Interviewer: The target is a MaoC family dehydratase from Escherichia albertii: MTEAHIVAFAGITGDFFDVHMDDEFARQQGFPGRIAHGLLGLALTDGLKTRCTVRLRGIATLGWNWSFCEPLLPGDRISARICVVKKRPTKNSARGIVTFALQVINQQDVVIQQGETLLMMQY

The starting design is a 65-residue minibinder: MRIELVFYLDDDGDVRSILILDFDDGRREVYYGDDLEEVARAIRELLSADDRALFEVRPRRRRRR

Modelled complex:
Amino acid sequence: MTEAHIVAFAGITGDFFDVHMDDEFARQQGFPGRIAHGLLGLALTDGLKTRCTVRLRGIATLGWNWSFCEPLLPGDRISARICVVKKRPTKNSARGIVTFALQVINQQDVVIQQGETLLMMQY
Amino acid sequence: MRIELVFYLDDDGDVRSILILDFDDGRREVYYGDDLEEVARAIRELLSADDRALFEVRPRRRRRR
């Protein structure tokens, strides 16, 4: 993840808060420099799950319950761990609602974001 | 059995995946997603019908380097 991602996300969302845009402001808040938007970290993680060879058969995200534990910094490399928590059938047997737990982990094995997502699955 | 899917961006910009199966007896099996036949076989043979329905295995869409 780079500063270019941060600037692009700010441009898409309109969120130009100085903690994301100004290294000196961010240092005054106690960070090492500018930090990514918390939602950028979530968005990058969600996007990665569509680009790998083992994929979930999800057709729609129904919800997020999410915590931002540590800042995501320029130069960080992220990985994600997804666990199946709960499966709930629907009246349509070709679909189900599944709760997944996720952890976003940086290159130092620190969990920086975590939570649950509720996906509509198409079997 | 507990099923984990790990994914990350490697140095070349490719997204890698790892399927981890934690069995009730404490045994842990690791399947690399780029081993398409092995990971597909693991999903087909080791997961319950309800669990294997959650996953699909596809070749990685190549990106320009």
């Amino acid at each position: 993840m780079t500063e270019a991602h941060i600037v692009a996300f700010a441009g898409i969302t309109g969120d130009f808060f100085d903690v994301h845009m100004d290294d000196e402001f961010a240092r005054q808040q106690g960070f090492p420099g500018r930090i990514a938007h918390g939602l950028l970290g979530l968005a990058l993680t969600d996007g990665l799950k569509t680009r790998c060879t083992v994929r979930l058969r999800g057709i729609a995200t129904l919800g997020w319950n999410w915590s931002f534990c540590e800042p995501l910094l320029p130069g960080d490399r992220i990985s994600a761990r997804i666990c199946v928590v709960k499966k709930r059938p629907t009246k349509n047997s070709a679909r189900g609602i599944v709760t997944f737990a996720l952890q976003v982990i940086n290159q130092q094995d620190v969990v920086i974001q975590q939570g649950e997502t509720l996906l509509m699955m198409q079997y | 059995m507990r099923i984990e899917l790990v994914f990350y961006l490697d140095d070349d910009g490719d997204v890698r995946s790892i399927l981890i199966l934690d069995f009730d007896d404490g045994r842990r099996e690791v399947y690399y997603g780029d081993d398409l036949e092995e990971v597909a076989r693991a999903i087909r043979e080791l997961l319950s019908a309800d669990d294997r329905a959650l996953f699909e295995v596809r070749p990685r869409r190549r990106r320009r380097r």

Where do they meet?

Designer: The binder's first strand pairs with the target strand from Ala80 to Val84, setting binder Leu5 and Phe7 against a largely hydrophobic patch. Binder residues 54 to 58 form backbone hydrogen bonds with target Thr53, Arg55 and Arg57. Binder Asp11, Asp51 and Glu56 form salt bridges with target Arg77, Lys87 and Arg57, respectively. All structures and outcomes here are computed, not measured.

Interviewer: Is predicted binding stronger or weaker with V39Y and E56Q?

Designer: Much weaker. Binder Val39, in the first helix, rests on target Val54, and Glu56 pairs with target Arg57. The variant has no reliable pose, so crowding by tyrosine and loss of charge are only possible causes.

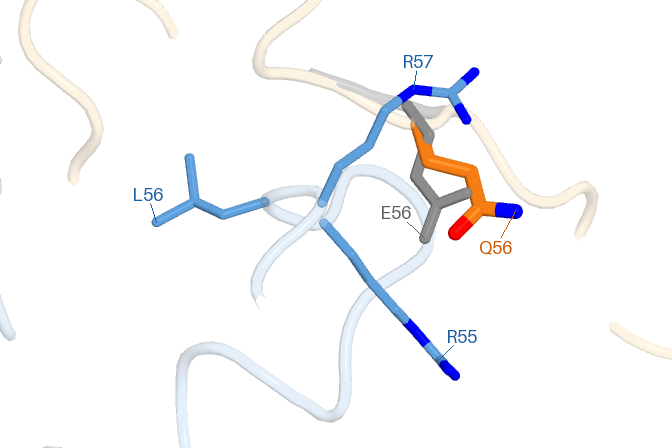
E56Q beside target Arg55 and Arg57, with the old side chain gray, the new one orange and target residues blue. Only one of the repeated predictions is pictured each time, with dashes for its possible hydrogen bonds; some don't hold up in repeat predictions, and the text doesn't count them.

Interviewer: Do D11Y and F55I bring stronger predicted binding than the running best?

Designer: No, it weakens. Binder Tyr11 touches target Arg77 but cannot keep the salt bridge, and binder Ile55 loses phenylalanine's packing against target Leu56. New backbone hydrogen bonds elsewhere apparently fail to compensate.

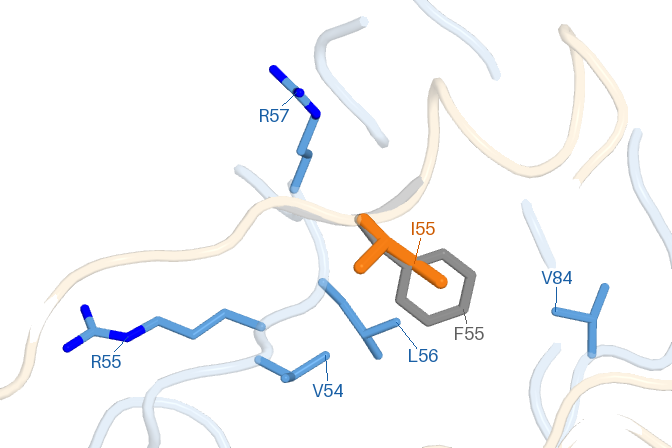
F55I near target Val54, Leu56 and Arg57.

Interviewer: Is modelled binding preserved, improved or reduced after D34E and R64H?

Designer: Preserved. Both are binder loop positions: before and after, 34 only grazes target Thr53, and 64 makes no lasting contact. Neither swap is kept.

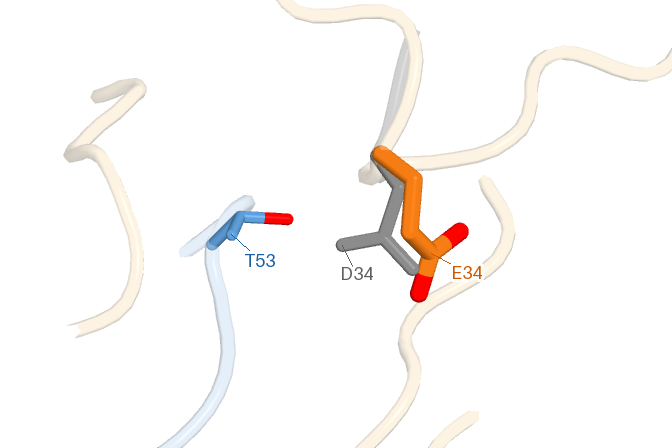
D34E beside target Thr53.

Interviewer: Are Y8F and R44K predicted to strengthen or weaken binding?

Designer: Neither; it stays about the same. Either ring at binder position 8 lies against target Ser79, suggesting the hydroxyl is dispensable, and neither residue at 44 steadily engages the target. The starting design remains the running best.

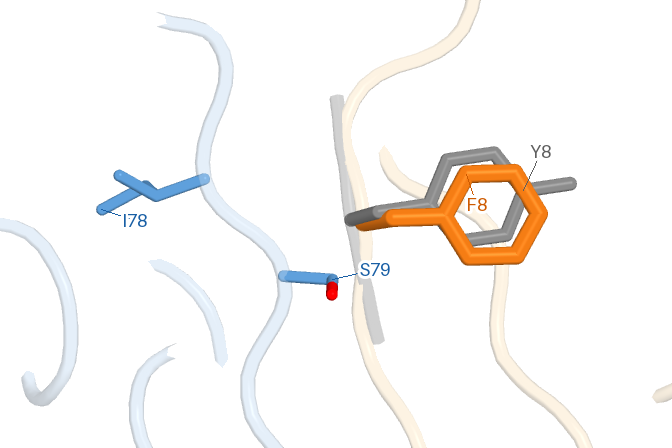
Y8F beside target Ile78 and Ser79.

Interviewer: Is expected binding enhanced by L5F and D51H?

Designer: No, diminished. Phenylalanine may be too bulky where binder Leu5 meets target Val54, and histidine removes the charge facing target Lys87. Without a dependable pose, both explanations are guesses.

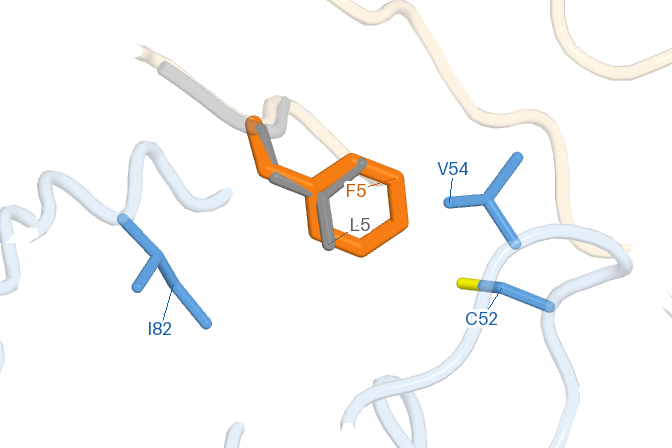
L5F near target Cys52, Val54 and Ile82.

Interviewer: Pick the word for predicted binding with L5M, V6Q, D50Y and R58Q: stronger or weaker?

Designer: Weaker. Binder Leu5, Val6 and Arg58 originally touch target Val54, Arg81 and Arg55, respectively, while Asp50 hardly reaches target Lys87. The new arrangement is uncertain, and no single swap can be blamed.

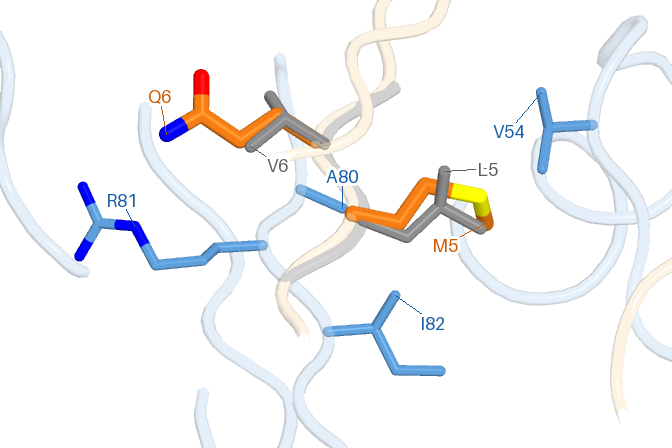
L5M and V6Q near target Val54, Arg81 and Ile82.

Interviewer: Do F7H and L54F give stronger computed binding than the running best?

Designer: No, it weakens sharply. Binder Phe7 nestles among target Leu48, Lys49, Ala80 and Ile82, and binder Leu54 among target Val84, Met121 and Tyr123. No clear pose emerges; histidine may be too polar for the first site, or phenylalanine too large for the second.

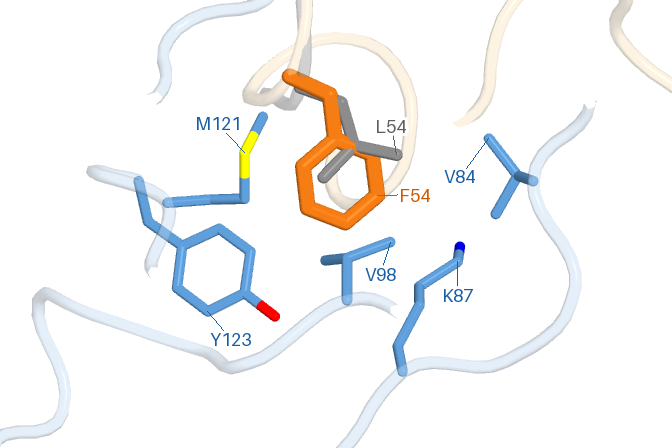
L54F among target Val84, Met121 and Tyr123.

Interviewer: Following F55D and E56Y, is predicted binding preserved, improved or reduced?

Designer: Greatly reduced. The binder gives up a ring against target Leu56 and an acid paired with target Arg57. Either could matter, but the variant cannot be placed with confidence.

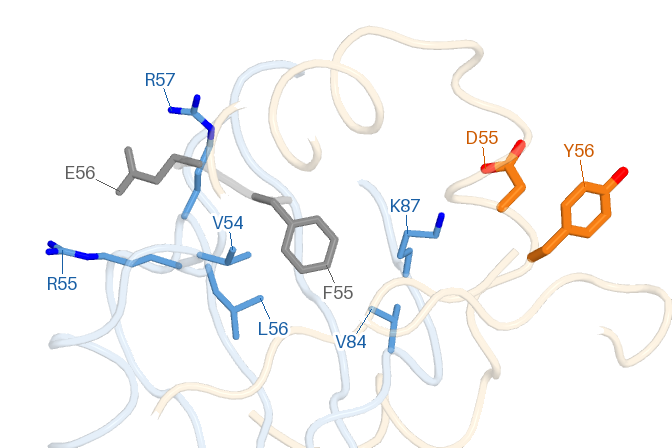
F55D and E56Y, overlaid on the earlier design's pose, near target Leu56 and Arg57.

Interviewer: Are V6E and S17D predicted to strengthen or weaken binding?

Designer: To strengthen it, and this design becomes the running best. Binder Glu6 keeps valine's packing against target Arg81 and adds a salt bridge. On the binder's second strand, Ser17 hydrogen-bonds to target Thr53 and the Val54 backbone, whereas Asp17 reaches the backbone of both. Carboxylates suit backbone NH groups, so either swap could contribute.

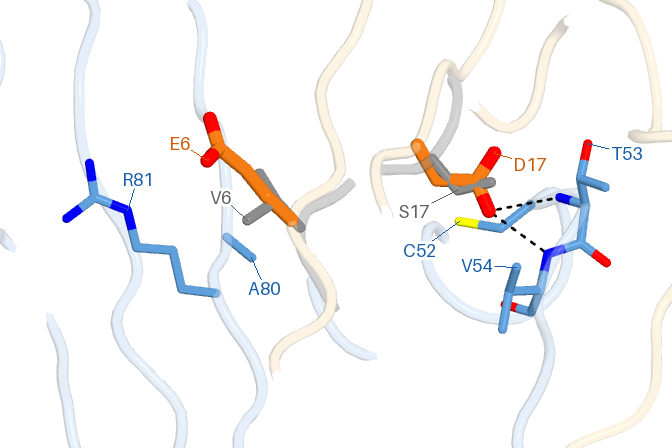
S17D and V6E with target Thr53, Val54 and Arg81.

Interviewer: Do L5P and R58K enhance modelled binding?

Designer: No, it is greatly diminished. Binder Leu5 pairs backbone to backbone with target Ile82, as binder Arg58 does with target Thr53. Lysine keeps arginine's charge, but proline lacks a backbone NH and probably disrupts the strand, though no trustworthy pose confirms this.

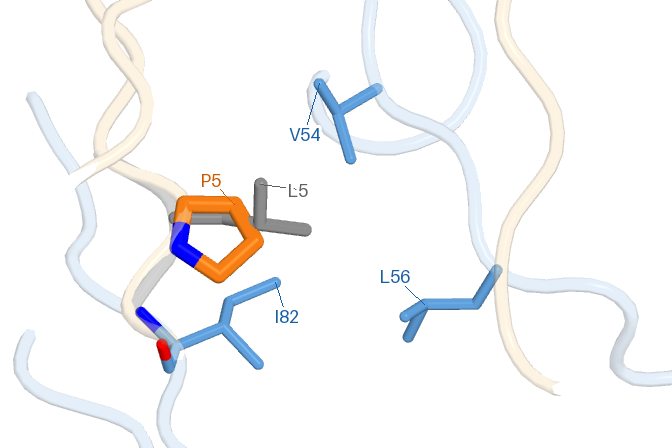
L5P near target Val54, Leu56 and Ile82.

Interviewer: With L5I and L9E, is expected binding stronger or weaker?

Designer: Stronger, and both swaps are kept. Binder Ile5 retains the strand pairing and the contact with target Val54, and now also packs against target Ile82; its branched shape generally suits strands. Binder Glu9 still touches target Leu48, as leucine does, and gains a salt bridge with target Arg51. The credit cannot be divided.

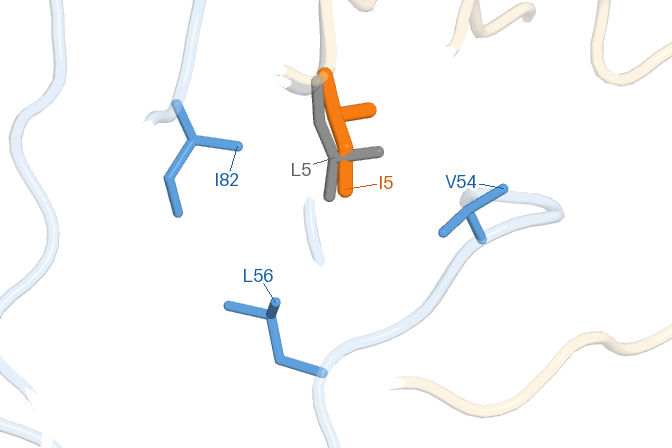
L5I beside target Val54, Leu56 and Ile82.

Interviewer: Do G13R and L54M bring stronger predicted binding than the running best?

Designer: No, far weaker. Binder Gly13 hydrogen-bonds through its backbone to target Arg51, which an arginine might repel. Flexible methionine may also fit less well than binder Leu54 against target Val84, Met121 and Tyr123. The pose is too uncertain to tell.

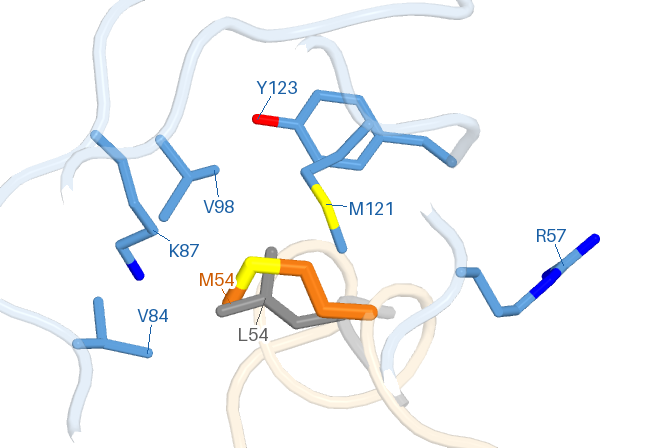
L54M among target Val84, Lys87, Met121 and Tyr123.

Interviewer: Is computed binding preserved, improved or reduced by I5V and D51Q?

Designer: Reduced. Binder Val5 still touches target Val54 and Ile82, though with less bulk. In the binder's second helix, Gln51 loses the salt bridge and only brushes target Lys87. That is the most visible loss, but looser packing may contribute.

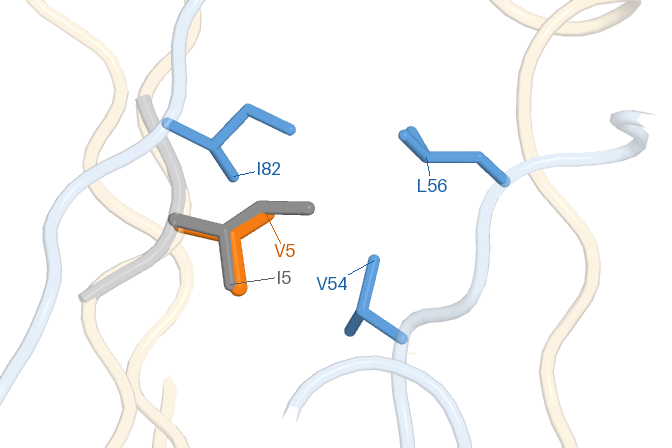
I5V near target Val54, Leu56 and Ile82.

Interviewer: Are Y8W, D35N, L36E and R60F predicted to strengthen or weaken binding?

Designer: To strengthen it, so all four carry forward. The contacts do not explain why. Binder Trp8 lies on target Ser79 as tyrosine does, binder positions 36 and 60 still only skim target Thr53, and 35 has no stable contact. Some contacts elsewhere even disappear.

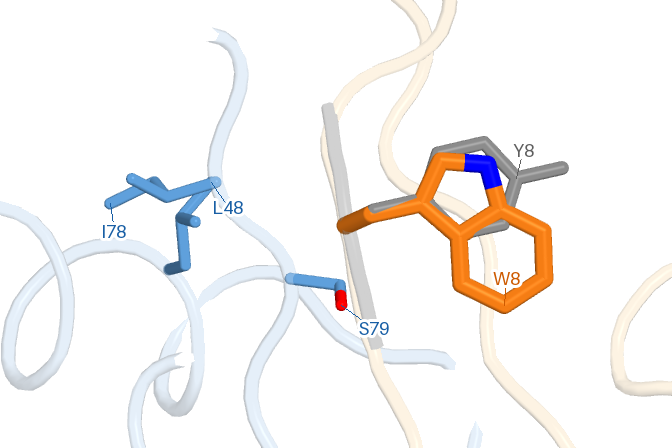
Y8W near target Leu48, Ile78 and Ser79.

Interviewer: Is predicted binding enhanced by I5T and E56M?

Designer: No, diminished. The more polar binder Thr5 stops packing against target Ile82, and binder Met56 touches target Arg55 and Arg57 without glutamate's salt bridge. Backbone pairing survives at both positions, which suggests the side chains matter too.

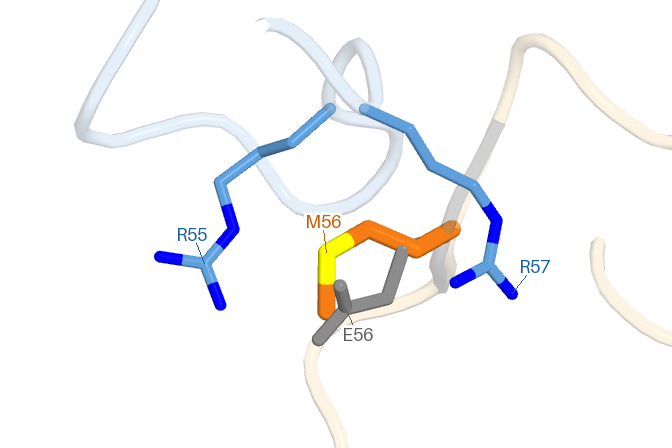
E56M beside target Arg55 and Arg57.

Interviewer: Stronger or weaker: what is the prediction for R2A, I3S, F7H and L54P?

Designer: Much weaker. Binder Arg2 touches target Cys83, Ile3 pairs with target Val84, and binder Phe7 and Leu54 fill largely hydrophobic sites. Proline could also disturb the backbone pairing with target Arg57. With no settled pose, these effects cannot be separated.

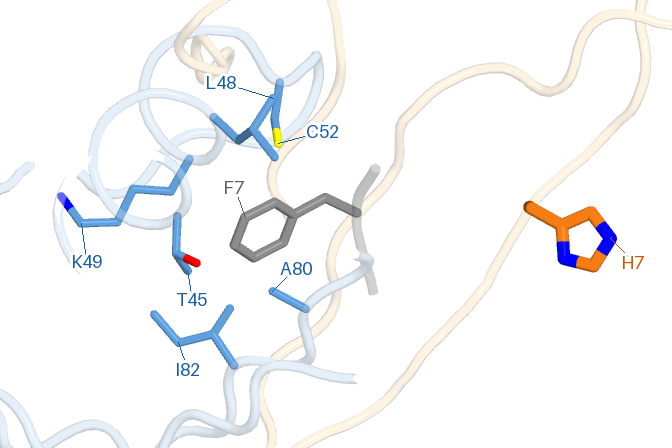
F7H, overlaid on the earlier design's pose, among target Leu48, Lys49, Ala80 and Ile82.

Interviewer: Which design is best overall?

Designer: The one carrying L5I, V6E, Y8W, L9E, S17D, D35N, L36E and R60F. It has a confidently modelled interface and is predicted to bind far better than the start: MRIEIEFWEDDDGDVRDILILDFDDGRREVYYGDNEEEVARAIRELLSADDRALFEVRPFRRRRR

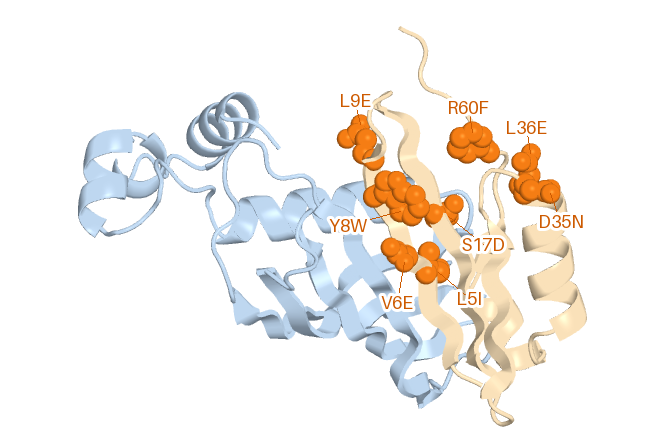
The final complex, with the target pale blue, the binder pale orange and side chains that differ from the start as orange spheres.

Interviewer: What does this target want from a binder?

Designer: The predictions favor backbone pairing along two target stretches, Ala80 to Val84 and Thr53 to Arg57, supported by hydrophobic binder side chains: isoleucine at 5, phenylalanine at 7 and 55, and leucine at 54. Around these, they favor acids at binder positions 6, 9, 11, 51 and 56, facing target Arg81, Arg51, Arg77, Lys87 and Arg57, respectively. Binder Asp17 accepts hydrogen bonds from the target backbone, and position 8 accommodates different aromatic rings.

Because the swaps come in groups, each preference is an inference. Still, the predictions favor avoiding proline in the paired segments, polar or reshaped replacements for binder Phe7, Leu54 and Phe55, and any swap that removes an acid from its positively charged partner.